The target is a CENP-V/GFA domain-containing protein from Sandarakinorhabdus.

Target sequence: MAGLGNGGGMNRHGQCLCGAVRVVLAAEPAMVNMCHCADCQRRSGSPFGMAVWLAESDVAISGETRAFDHASDKGRALTNRFCPRCGSTICYTAAINPGLIAIPAGLFADPDTPPPLRSVFEERRHKWVAVPDGTVRLPRGRDG

Starting nanobody, numbered sequentially along the chain: EVQLVESGGGLVQAGGSLRLSCVASGISSDFILMAWYRQPPGNERDWVATIIGERKFYADSVKGRFTVSRDNAKNTLYLQMNSLEPEDTATYYCWDFLYGIWGQGTLVTVSS

Folding the sequences together gives this model.
């Protein structure tokens, strides 16, 4: 079942590692982003980050989260929210994209999660990481 | 080659209206996340409006006066600006999330 997940609902469900924080998407993700920048690698603990982006109003988050405010290499304000019990990143927002929210794709733990539409900061991609055919590939982020 | 070209700017009296267009070329109809930004003279670029799927979001300063819309058949993003104020004077840029690209901008000048 493409795009609908495996549960009893039409919505995608995700959680942090310990289960104390849960995420429900009320709409299909508008954008799935693969990112190789240093911040995304460090945030995820993975050779790259994967996040789904959608309207914040389409995301329900339950459970306690804590914010970590951070500036990107280009000085853009970012807010990460994480589970204070287990450390999982739950979501992040960027001040330049008000109303939009990113949910790490790994929170769904679901192989039916849509593939990336774009792959950014390709200049930092590990040489052995393959990117799906048809993905828009950018050497840098929003501005180049 | 993907390009965005804005048009429709100009000089308008306060209280007037303008419609900006942003034509995207070299893209498929897969664009679902686009936005308008503006850069007032001597200032940084500010967010104006975003369209994501069927949802629309607006900066507080333009809510009720500006409307963003999209014609997917023409690969065109619109910004309808009503009740213009001198503070709306800026170069307006469209932006596409998928390709991470900006247009060259179109200047709007609102005189009192």
């Amino acid at each position: 079942m493409a795009g609908l997940g495996n549960g009893g609902g039409m919505n995608r469900h995700g959680q942090c590692l310990c289960g104390a924080v849960r995420v429900v998407l009320a709409a299909e993700p508008a954008m799935v982003n693969m990112c190789h920048c240093a911040d995304c690698q460090r945030r995820s603990g993975s050779p790259f980050g994967m996040a789904v982006w959608l309207a914040e109003s389409d995301v329900a988050i339950s459970g306690e989260t804590r914010a970590f405010d951070h500036a990107s290499d280009k000085g853009r304000a970012l807010t990460n929210r994480f589970c204070p019990r287990c450390g999982s990143t739950i979501c992040y927002t960027a001040a330049i994209n008000p109303g939009l929210i990113a949910i790490p794709a790994g929170l769904f733990a679901d192989p039916d999660t849509p593939p990336p539409l774009r792959s950014v900061f390709e200049e930092r991609r590990h040489k052995w990481v393959a990117v799906p055919d048809g993905t828009v590939r950018l050497p840098r982020g929003r501005d180049g | 080659e993907v390009q965005l070209v804005e048009s429709g700017g100009g000089l308008v009296q306060a209280g007037g209206s303008l419609r900006l267009s942003c034509v995207a070329s070299g893209i498929s109809s897969d664009f679902i996340l686009m936005a308008w930004y503006r850069q007032p003279p001597g200032n940084e670029r500010d967010w104006v409006a975003t369209i994501i799927g069927e949802r629309k979001f607006y900066a507080d300063s333009v809510k009720g006066r500006f409307t963003v819309s999209r014609d997917n058949a023409k690969n065109t993003l619109y910004l309808q600006m009503n009740s213009l104020e001198p503070e709306d004077t800026a170069t307006y840029y469209c932006w596409d999330f998928l390709y991470g690209i900006w247009g060259q901008g179109t200047l709007v000048t609102v005189s009192s």

The structures here are computed rather than measured, so read every effect on binding as a prediction.

The first mutant makes two swaps in the nanobody's CDR3, F97L and G100N. F97 packs against target M31, W53 and R118, while G100 only grazes the target. Predicted affinity falls. N100 gains hydrogen bonds to the backbone of target G141 and R142, but L97 loses the packing on W53 and R118. The smaller side chain may cost more than the new bonds repay.

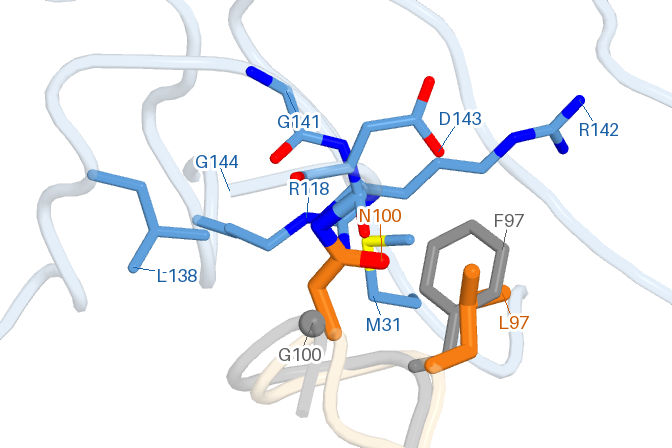
F97L and G100N near target M31, R118, G141 and R142, with old side chains gray, new ones orange and target residues blue. Throughout, dashed lines are the polar contacts of just the one model drawn; only those that persist from model to model count as bonds in the text.

In CDR1, S29R changes a residue with no stable contact, and L33R replaces a leucine resting on target L100. The mutant comes out far behind in the prediction, with no reliable binding pose. A charge beside that hydrophobic target residue is a plausible cause, though the swaps cannot be separated.

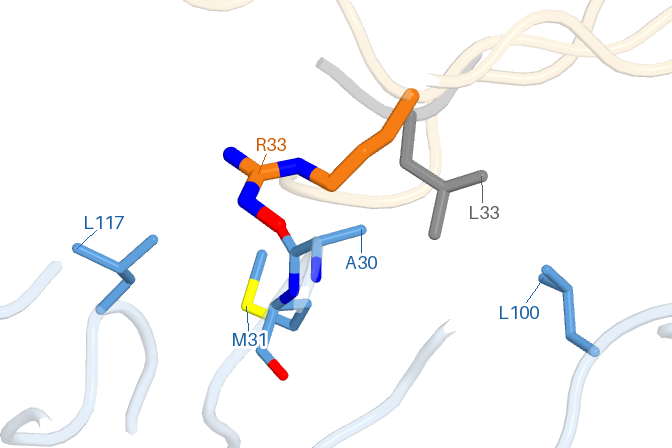
L33R near target A30, M31 and L100.

L33H changes the same leucine, and G100Y puts a ring where glycine skims target R118, L138 and R142. This is a much poorer predicted binder, and it cannot be placed with confidence. Histidine may be too polar for its site, or tyrosine too bulky.

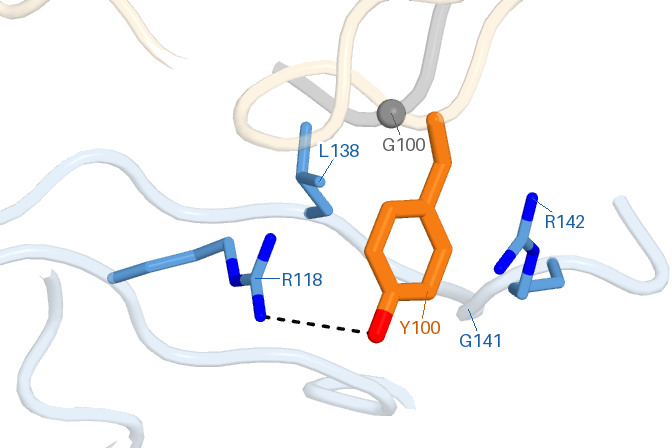
G100Y near target R118, L138, G141 and R142.

I52V and R55S shorten two CDR2 side chains. I52 touches target A30, L54 and L100, and R55 forms a salt bridge with target D58. Predicted affinity is about level. V52 sits on target A55 and L100, and S55 makes little contact, which suggests the salt bridge is dispensable. The starting sequence remains the working design.

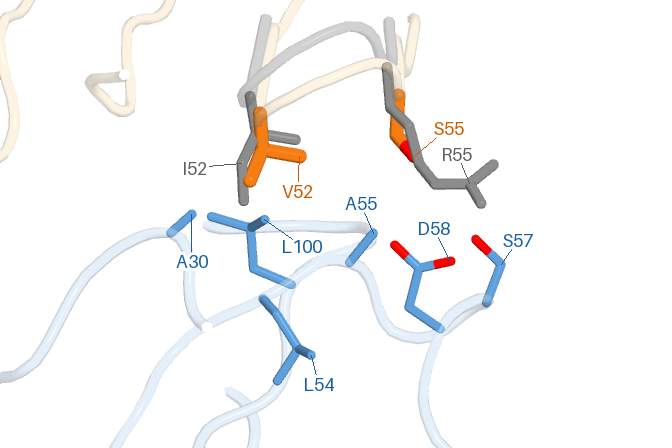
I52V and R55S near target L54, A55, D58 and L100.

F57R and F97N remove two aromatic rings, one lying on target A55 and the other on target M31, W53 and R118. The mutant is far inferior by the score and has no dependable pose. Making both positions polar probably strips away too much hydrophobic packing.

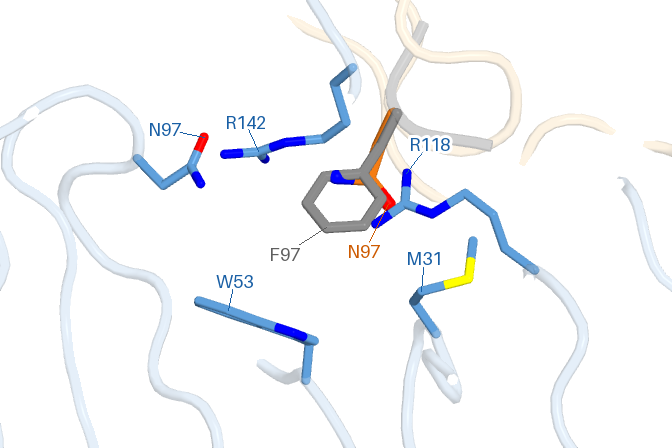
F97N near target M31, W53 and R118.

Next come L33Y, G100E and I101L. L33 lies on target L100, while binder G100 and I101 just brush target R142. The prediction hardly moves. Y33 keeps the leucine's contact and E100 forms a salt bridge with target R118, but the pose shifts and framework residues Y37 and W95 lose contacts with target R142. Gains and losses seem to cancel.

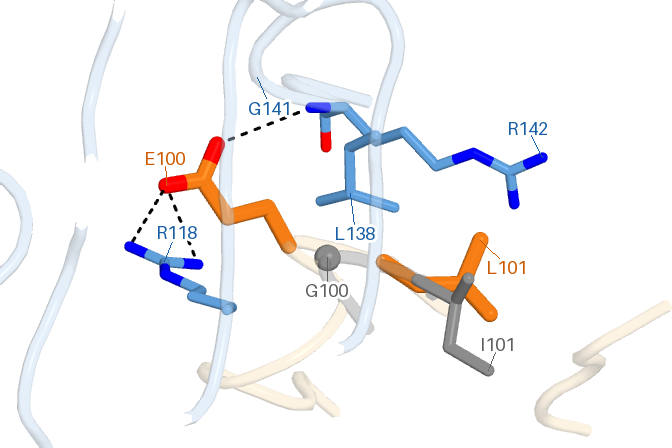
G100E and I101L near target R118, L138 and R142.

D30R alters a residue with no lasting contact, L33F enlarges the leucine on target L100, and G100D adds an acid at the lightly touching glycine. Predicted affinity stays much the same. F33 also reaches target A30 and M31, and D100 hydrogen-bonds to the backbone of target R142, but binder Y37 and W102 lose contacts with that arginine. Position 33 appears able to house a six-membered ring.

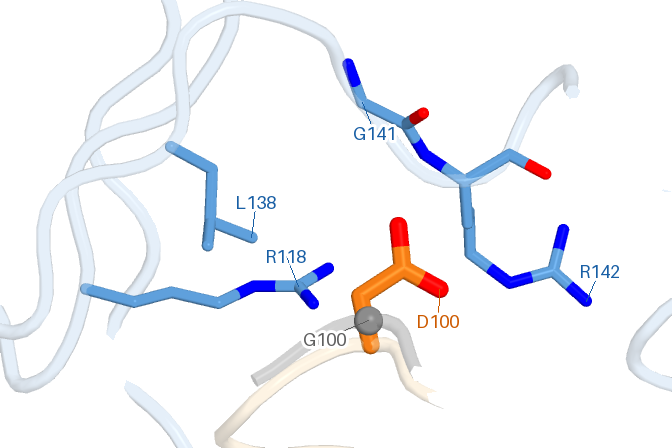
G100D near target R118, G141 and R142.

L98I, Y99R and G100Q rework three consecutive CDR3 residues. L98 packs against target M31, L117 and V136, Y99 against V136, and G100 against very little. The mutant comes out ahead in the prediction and becomes the working design. I98 loses V136, while R99 keeps it. Q100 lies on target L138 and G141 and hydrogen-bonds to the R142 backbone. That added reach may help, but no swap can be credited alone.

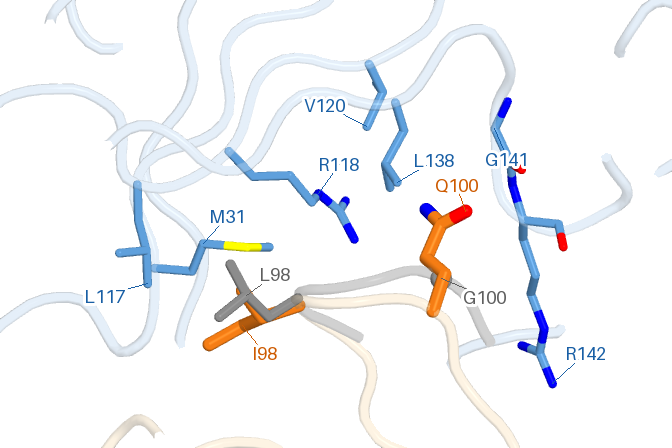
L98I and G100Q near target M31, L117, L138 and R142.

I52V is now paired with F97N. In the working design, I52 touches target L54, A55 and L100, and F97 makes a backbone hydrogen bond to target R118. The result is a poorer predicted binder. N97 adds a second bond to R118, but V52 retains only L100. Valine was tolerated earlier, so suspicion leans toward the missing ring.

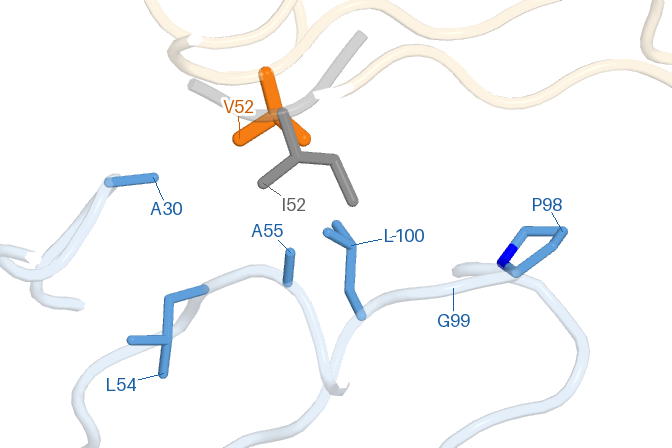
I52V near target L54, A55 and L100.

R55S removes the arginine that contacts target A55, S57 and D58, and I98L restores leucine where isoleucine touches target M31 and L117. Predicted affinity rises, and both swaps enter the working design. S55 keeps a hydrogen bond to target S57, while L98 extends to target R118 and V136. Leucine's shape may fill this patch better, although the serine could also contribute.

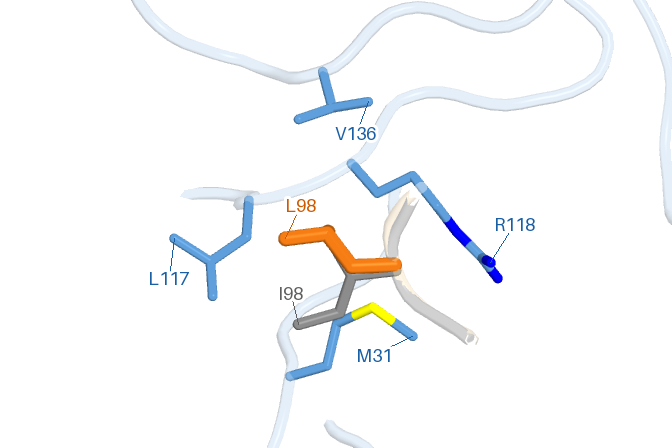
I98L near target M31, L117, R118 and V136.

The single swap L98D puts an acid in place of that leucine, amid target M31, L117, R118 and V136. Predicted affinity falls sharply, and no credible pose emerges. Despite the nearby arginine, this patch is mostly hydrophobic, and burying a carboxylate there is probably costly.

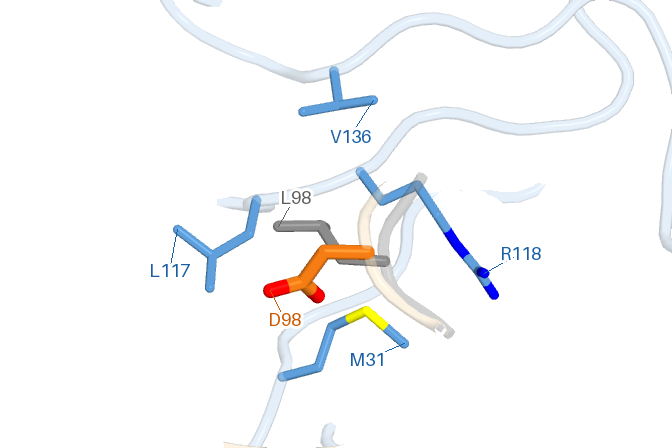
L98D laid onto the earlier design's pose, near target M31, L117, R118 and V136.

I32F, I52Q and W95Y touch all three CDRs. I32 rests on target A30, I52 on target L54, A55 and L100, and W95 on target R142. The mutant lands far behind in the prediction, without a trustworthy pose. Polar glutamine seems ill suited to those nonpolar neighbors, but either ring swap could share the blame.

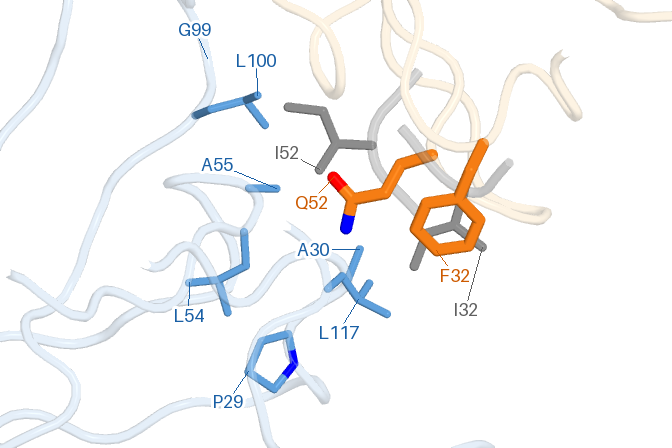
I52Q and I32F near target A30, L54, A55 and L100.

F57L, on its own, replaces the CDR2 ring that lies on target A55 and G99. This mutant is superior by the score and takes over as the working design. L57 packs against target G99 and L100, binder I52 regains target A30, and binder S55 moves its hydrogen bond to target D58. A smaller hydrophobic side chain likely lets the loop settle more snugly.

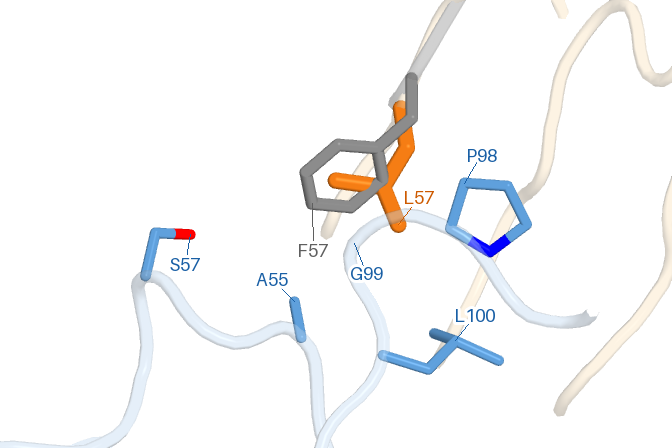
F57L near target A55, G99 and L100.

K56I changes a CDR2 residue with no consistent contact, and R99Y replaces an arginine that now only skims target V136 and L138. The two designs roughly tie in the prediction, so the working design stands. I56 makes no stable contact either, and Y99 packs on V136. Neither position seems very selective.

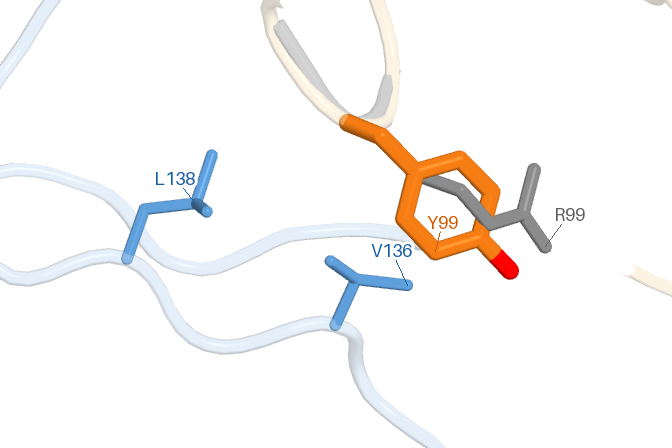
R99Y near target V136 and L138.

I52M and F97W keep both positions hydrophobic. I52 contacts target A30, L54, A55 and L100, and F97 contacts target M31, N97 and R118. The mutant is inferior by the score. Both new residues reach target W53, but M52 loses A30, W97 loses N97, and binder L33 slips off target L100. The longer or larger side chains may disturb the neighboring fit.

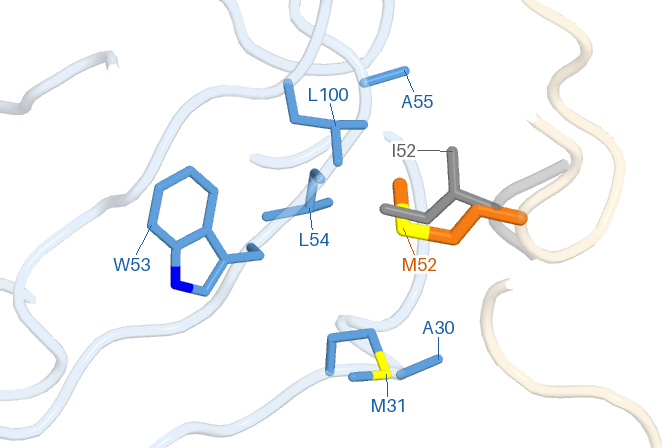
I52M near target A30, W53, L54 and L100.

F97L returns, this time with R99H. F97 packs on target M31, N97 and R118, while R99 has only glancing contacts. Predicted affinity falls. H99 touches target V136, but L97 keeps just the backbone hydrogen bond to R118. As in the first mutant, leucine seems unable to cover the surface that the ring does.

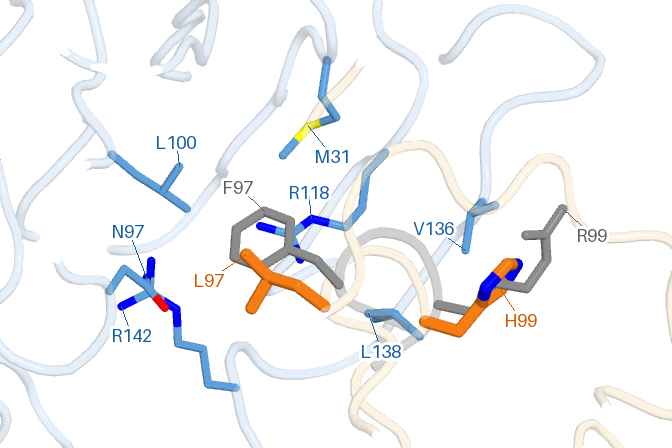
F97L and R99H near target M31, N97, R118 and V136.

I32N replaces the isoleucine on target A30, and Q100D shortens the glutamine lying on target L138, G141 and R142. This is a better predicted binder, and it becomes the working design. N32 still packs on A30 and adds a hydrogen bond to its backbone, while D100 makes only faint contact. The new bond may explain the gain, as may an acid near target R118 and R142.

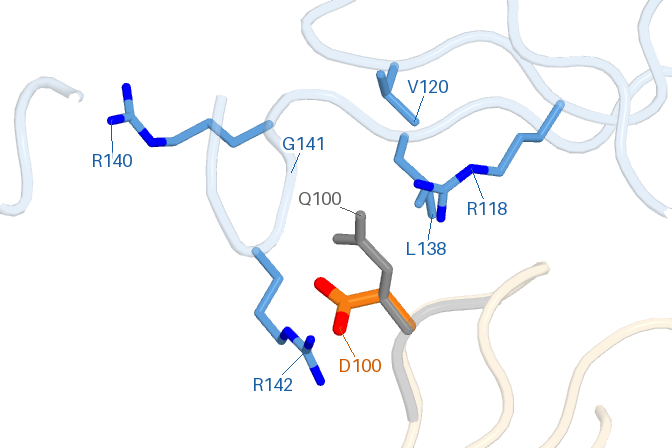
Q100D near target R118, L138, G141 and R142.

N32W and L33R change the asparagine bonded to target A30 and the leucine packed on target M31 and L100. The mutant comes out behind in the prediction. W32 scarcely reaches A30. R33 takes over the backbone hydrogen bond but loses L100, and binder I52 leaves target L54 and A55. Retaining the bond apparently does not make up for the lost packing.

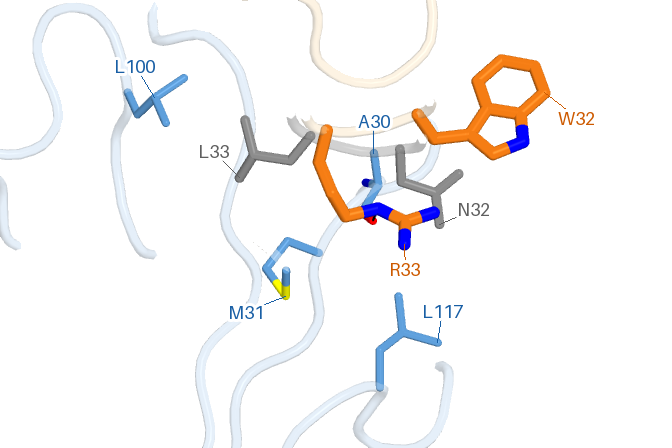
L33R and N32W near target A30, M31 and L100.

The best design overall is the working design left by I32N and Q100D. It differs from the start by I32N, R55S, F57L, Y99R and G100D, and is a far better predicted binder, with a confidently modeled interface.

Final sequence: EVQLVESGGGLVQAGGSLRLSCVASGISSDFNLMAWYRQPPGNERDWVATIIGESKLYADSVKGRFTVSRDNAKNTLYLQMNSLEPEDTATYYCWDFLRDIWGQGTLVTVSS

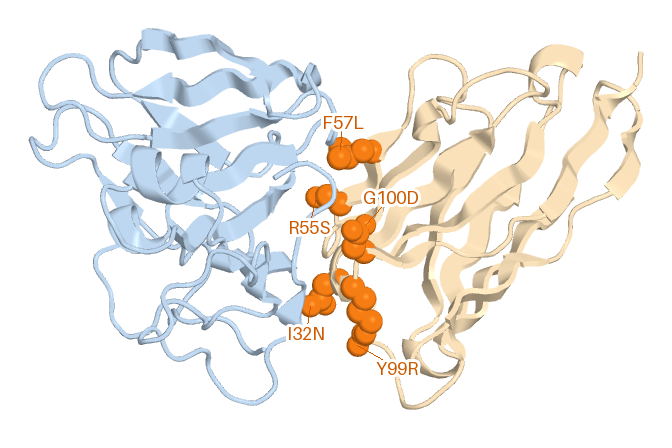
The whole final complex, with the target pale blue, the binder pale orange and side chains that differ from the start as orange spheres.

For this target, the predictions favor a hydrophobic center of closely fitting side chains. Binder L33, I52 and L57 gather around target L100, binder F97 covers target M31, W53 and R118, and binder L98 fills the patch by target L117 and V136. Binder W47 rests on target P98, while binder Y37 and W95 hold target R142. The leucines at 57 and 98 have the clearest support, since each was examined in a single swap.

Around that center, the predictions favor small polar residues: binder N32 bonding to the target A30 backbone, S55 bonding to target D58, and D100 near target R142, though none was tested alone. Positions 56 and 99 look permissive. Avoid an acid at 98, and be wary of polar or charged residues at 52 and 57, and of arginine or histidine at 33. Keep phenylalanine at 97, since every mutant that replaces it, always alongside another swap, is a poorer predicted binder.